# An antibody on the helical face of a RidA family protein

The surface we are looking at belongs to a RidA family protein from Burkholderiaceae. A long helix runs through it, flanked by a loop and part of a second helix, and an antibody Fv lies across all three.

Here is the target: MNAFPIVRTAGNARMSKMVRAGNLLFLAGQTSSGAPDAGTIEEQATVALARIDALLQQAGSSKQRLLSVTIYLKDIALFDRMNAVWQNWVDPEHLPARCTVQATLGLPELLVEFSVTAAV

And here is the starting antibody: VH: QVQLVQSGAEVKKPGASVKVSCKASGYTFTNHYMHWVRQAPGQGLEWMGLIFAGSGNTKYHQNFKDRVTMTRDTSISTAYMELSRLRSDDTAVYYCARETERLPGLNFFEYWGQGTTVTVSS VL: DIVMSQSPSSLSASVGDRVTITCKSSQSDSRSIFLPFYLAWYQQKPGKSPKLLIYWAHKRQSGVPDRFSGSGSGTDFTLTISSLQPEDFATYYCQQSANGITFGQGTKLEIK

Numbering runs sequentially along each chain, without an antibody numbering scheme. The heavy chain covers the long helix from target Val47 to Gln58. The light chain takes the beginning of that helix, the loop around target Asp37, and the second helix near target Asn88.

Every structure and every change in binding here comes from a computational prediction, and none is measured. We compare each mutant with the baseline, meaning the best design so far.

## 1. Heavy lysine 59 to tyrosine

The mutation under evaluation is heavy lysine 59 to tyrosine, and the result is a looser predicted binder than the baseline. This CDR-H2 lysine only grazes target Gln57, yet with tyrosine the antibody cannot be placed reliably. So faint a contact does little to explain the loss. We keep lysine.

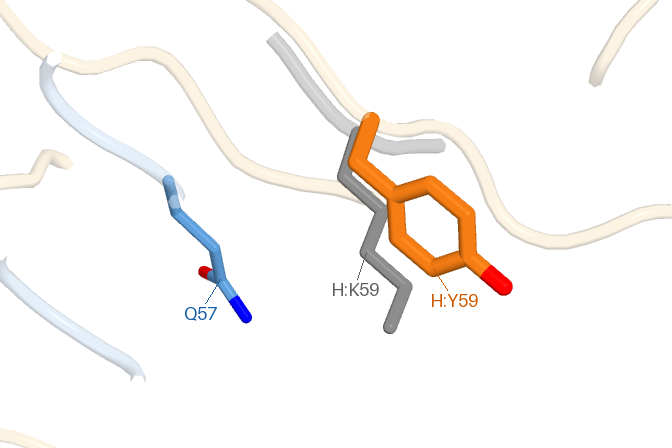
Heavy lysine 59 to tyrosine beside target Gln57, with the old side chain in gray, the new one in orange and the target in blue. Each close-up shows one of several predicted models, with close polar atoms joined by dashes; the description keeps to bonds found in a majority of the models.

## 2. Heavy phenylalanine 52 to methionine

After heavy phenylalanine 52 to methionine, the antibody is expected to bind far more loosely. The CDR-H2 ring rests against target Gln58, while the mutant has no dependable binding geometry. Methionine is also hydrophobic, but its flexible chain may be a poor substitute for a flat, rigid face. Phenylalanine stays.

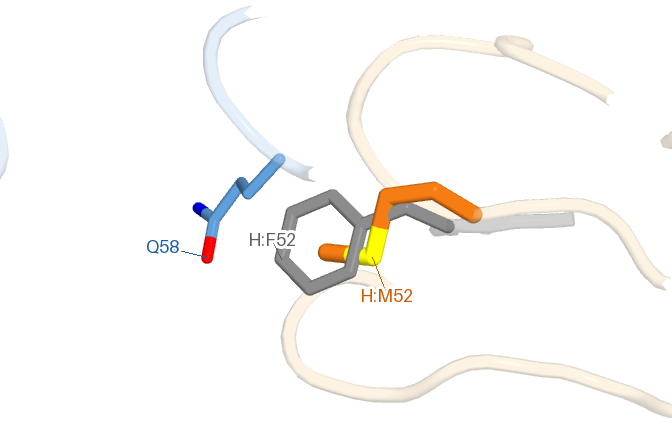
Heavy phenylalanine 52 to methionine, with target Gln58.

## 3. Light isoleucine 33 to lysine

Upon mutation of light isoleucine 33 to lysine, the complex is predicted to form far more readily. Neither residue makes a lasting contact with the target, so the contacts give us no explanation. Lysine may suit an exposed spot in CDR-L1, or influence the loop's shape, but that is conjecture. This mutant becomes the baseline.

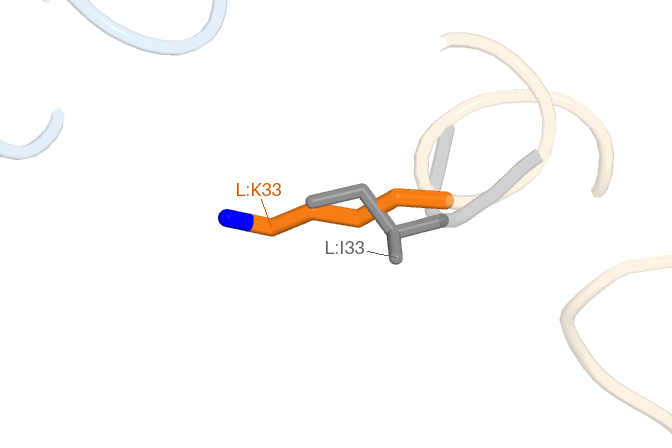
Light isoleucine 33 to lysine, with no target residue near enough to draw.

## 4. Heavy phenylalanine 52 to isoleucine

With heavy phenylalanine 52 to isoleucine applied, predicted binding is greatly reduced. Isoleucine leans on target Gln57, whereas the ring lies against Gln58. The neighbours suffer too: heavy Tyr33 and Ser55 lose their hydrogen bonds to the target Gln58 backbone, and heavy Tyr33 stops packing against that residue. The ring seems to hold this cluster in register, and we retain it.

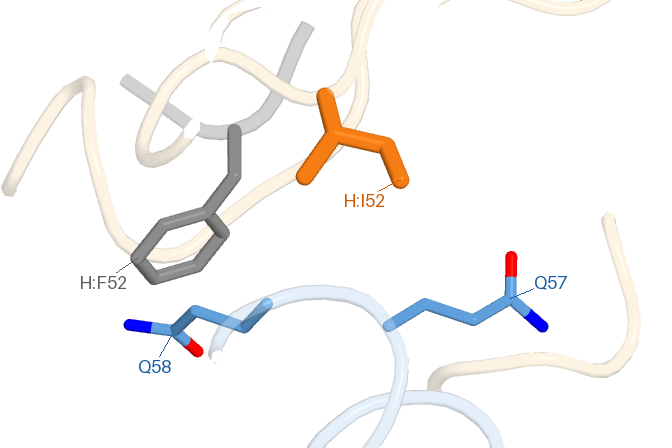
Heavy phenylalanine 52 to isoleucine, with target Gln57 and Gln58.

## 5. Heavy serine 55 to glutamate

Now we evaluate heavy serine 55 to glutamate, and the modelled antibody binds about as tightly as the baseline. This CDR-H2 serine hydrogen-bonds to the backbone of target Gln58. Glutamate, whose charged side chain cannot donate such a bond, merely brushes target Thr9, Gln58 and Ala59. The bond therefore looks dispensable, but with nothing gained, the baseline stands.

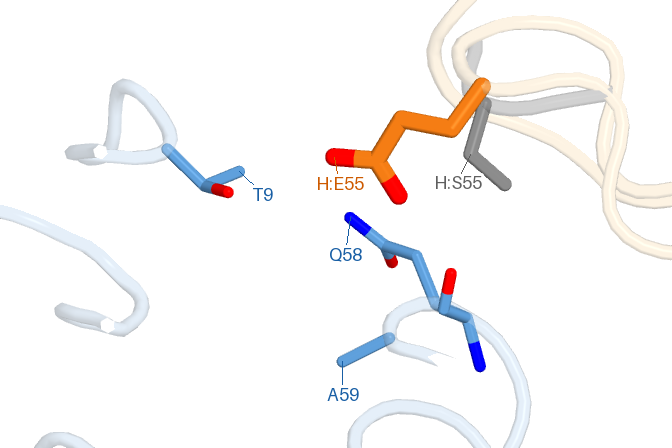
Heavy serine 55 to glutamate, with target Thr9, Gln58 and Ala59.

## 6. Heavy leucine 106 to valine

After heavy leucine 106 to valine, the prediction is for much looser binding. Leucine reaches from CDR-H3 to target Ala50 on the long helix, and with valine the antibody's placement becomes uncertain. Alanine projects very little, so its partner probably has to supply the reach, which the shorter valine may lack. We keep leucine.

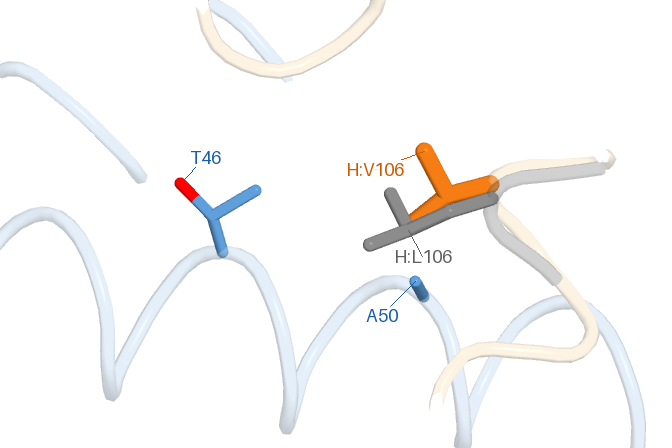
Heavy leucine 106 to valine, with target Thr46 and Ala50.

## 7. Heavy proline 104 to leucine

Upon mutation of heavy proline 104 to leucine, the complex is expected to form about as readily as before. This CDR-H3 proline sits against target Arg51. Leucine instead meets target Ala54, a helical turn along, while heavy Arg102 loses touch with target Pro36. The exchange appears to be roughly even, and it is not carried forward.

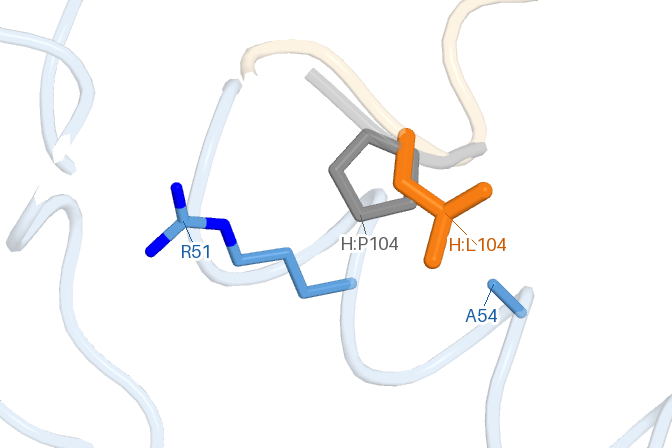
Heavy proline 104 to leucine, with target Arg51 and Ala54.

## 8. Heavy serine 55 to asparagine

With heavy serine 55 to asparagine in place, computed binding is enhanced. Both residues hydrogen-bond to the backbone of target Gln58, so the contacts alone do not separate them. Perhaps the longer amide reaches with better geometry, making more of a bond that glutamate gives up at no apparent cost. Heavy Asn55 joins light Lys33 in the baseline.

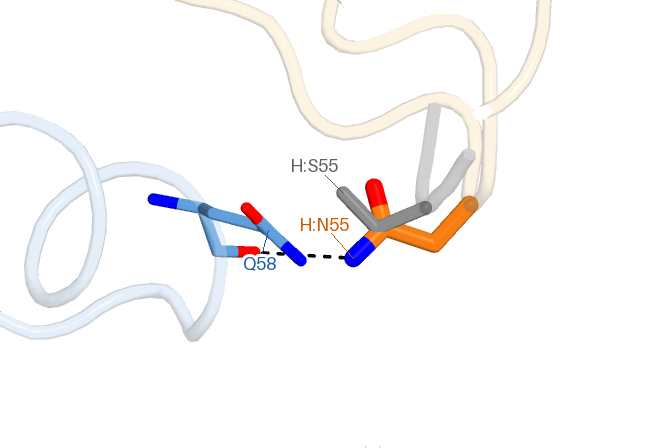
Heavy serine 55 to asparagine, with target Gln58.

## 9. Heavy tyrosine 33 to glycine

Here it is heavy tyrosine 33 to glycine that we examine, and the mutant is predicted to be a looser binder than the baseline. This CDR-H1 tyrosine lies over target Ala54, Gln57 and Gln58, and hydrogen-bonds to the backbones of Ala54 and Gln58. Glycine, with no side chain, sustains none of this.

Heavy Phe52 picks up target Gln57, but heavy Arg102 leaves target Gly34, and light Lys59 loses a salt bridge to target Glu43. Uncovering the end of the helix is the likeliest cost. Tyrosine stays.

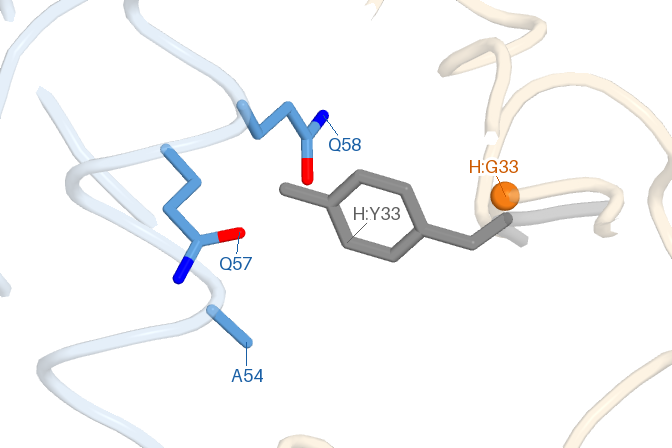
Heavy tyrosine 33 to glycine, with target Ala54, Gln57 and Gln58.

## 10. Heavy arginine 102 to isoleucine

After heavy arginine 102 to isoleucine, the antibody is expected to bind much as before. This CDR-H3 position still touches target Pro36, and still hydrogen-bonds to target Arg51 through its own backbone, which may explain the tolerance. Its contact with target Gly34 goes, as does the salt bridge between light Lys59 and target Glu43, suggesting that neither is essential. The baseline is unchanged.

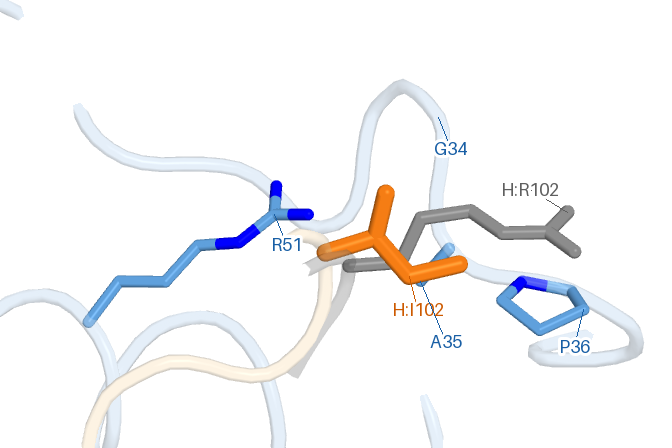
Heavy arginine 102 to isoleucine, with target Gly34, Ala35, Pro36 and Arg51.

## 11. Light tryptophan 56 to glutamate

Upon mutation of light tryptophan 56 to glutamate, the modelled complex forms far less readily. The broad CDR-L2 ring spans target Asp37, Ala38, Glu43 and Val47, bridging loop and helix. With glutamate, no convincing arrangement emerges. We probably pay both for removing a large packing surface and for bringing negative charge near acidic residues. We keep tryptophan.

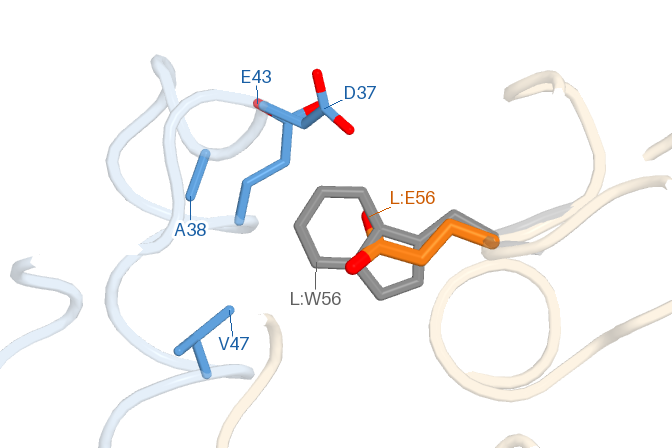
Light tryptophan 56 to glutamate, laid onto the earlier design's pose, with target Asp37, Ala38, Glu43 and Val47.

## 12. Light arginine 31 to phenylalanine

With light arginine 31 to phenylalanine applied, predicted binding falls sharply. This CDR-L1 arginine rests on target Asn88 and hydrogen-bonds to its backbone, and phenylalanine preserves only the packing. Heavy Arg102 also parts from target Gly34, and light Lys59 loses its salt bridge to target Glu43, but mutant 10 tolerates those losses. That points to a preference for a polar side chain here, and arginine remains.

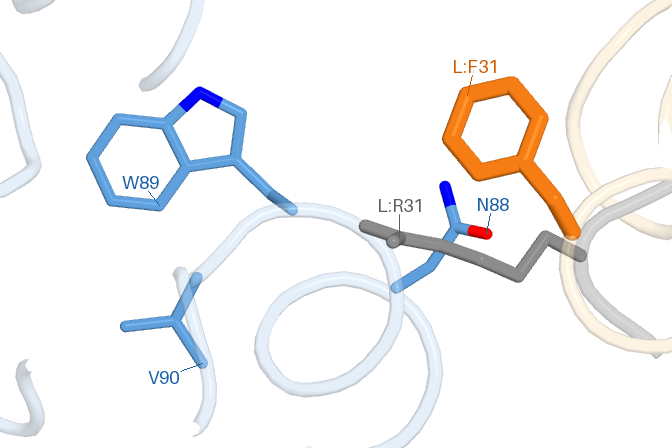
Light arginine 31 to phenylalanine, with target Asn88, Trp89 and Val90.

## 13. Heavy phenylalanine 52 to asparagine

The mutation we now consider is heavy phenylalanine 52 to asparagine, and it gives a far looser predicted binder than the baseline. Without the ring against target Gln58, the antibody finds no well-defined position. A small polar residue thus joins methionine and isoleucine in faring badly, which suggests that aromatic size and shape matter. Phenylalanine stays again.

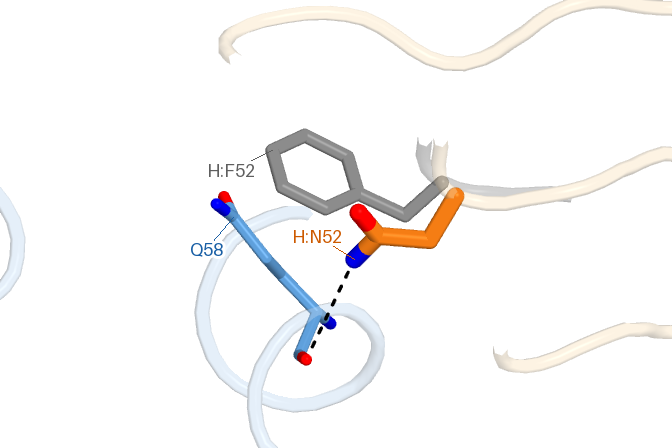
Heavy phenylalanine 52 to asparagine, with target Gln58.

## 14. Heavy proline 104 to arginine

After heavy proline 104 to arginine, the antibody is predicted to bind more tightly. Like leucine, arginine trades target Arg51 for Ala54, so that shift alone is unlikely to be the reason. This time, however, heavy Arg102 moves from target Gly34 and Pro36 to Ala35 and forms a salt bridge with target Asp37. That pairing plausibly supplies the gain, even though light Arg31 loses its hydrogen bond to target Asn88. We carry this mutation forward.

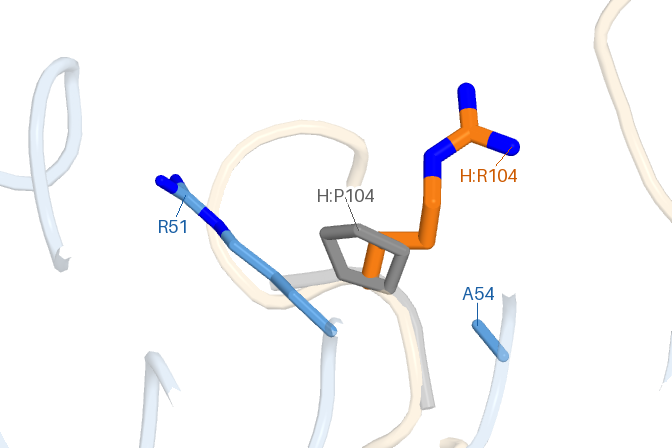
Heavy proline 104 to arginine, with target Arg51 and Ala54.

## What this target wants

The best design overall combines light isoleucine 33 to lysine, heavy serine 55 to asparagine and heavy proline 104 to arginine. Its predicted binding is far better than that of the starting antibody, and its interface is modelled with confidence.

Here is its sequence: VH: QVQLVQSGAEVKKPGASVKVSCKASGYTFTNHYMHWVRQAPGQGLEWMGLIFAGNGNTKYHQNFKDRVTMTRDTSISTAYMELSRLRSDDTAVYYCARETERLRGLNFFEYWGQGTTVTVSS VL: DIVMSQSPSSLSASVGDRVTITCKSSQSDSRSKFLPFYLAWYQQKPGKSPKLLIYWAHKRQSGVPDRFSGSGSGTDFTLTISSLQPEDFATYYCQQSANGITFGQGTKLEIK

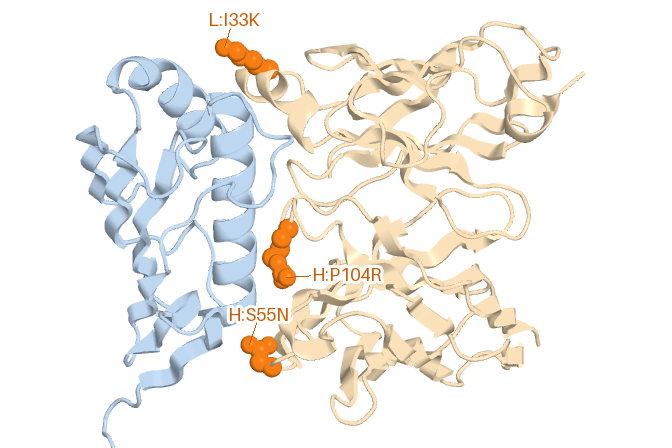
The whole final complex, with the target in pale blue, the antibody in pale orange and the side chains that differ from the start as orange spheres.

At the end of the long helix, the predictions favor aromatic heavy Tyr33 and Phe52 against target Gln58, with heavy Asn55 and Asn57 hydrogen-bonding to its backbone. Midway along, they favor the reach of heavy Leu106 to target Ala50, and heavy Arg104 over target Ala54. Heavy position 102 accepts isoleucine while heavy Pro104 is present, although its final salt bridge needs a positive side chain.

Around acidic target Asp37 and Glu43, they favor the broad ring of light Trp56. Light Phe34, Phe37, Tyr38 and Tyr55 also line the interface, though no mutant tests them. In CDR-L1, light Arg31 and Lys33 both fare better than the hydrophobic alternatives.

The predictions argue against stripping the rings from heavy Tyr33 or Phe52, shortening heavy Leu106, making light Trp56 acidic, or putting aromatic bulk in place of heavy Lys59 or light Arg31.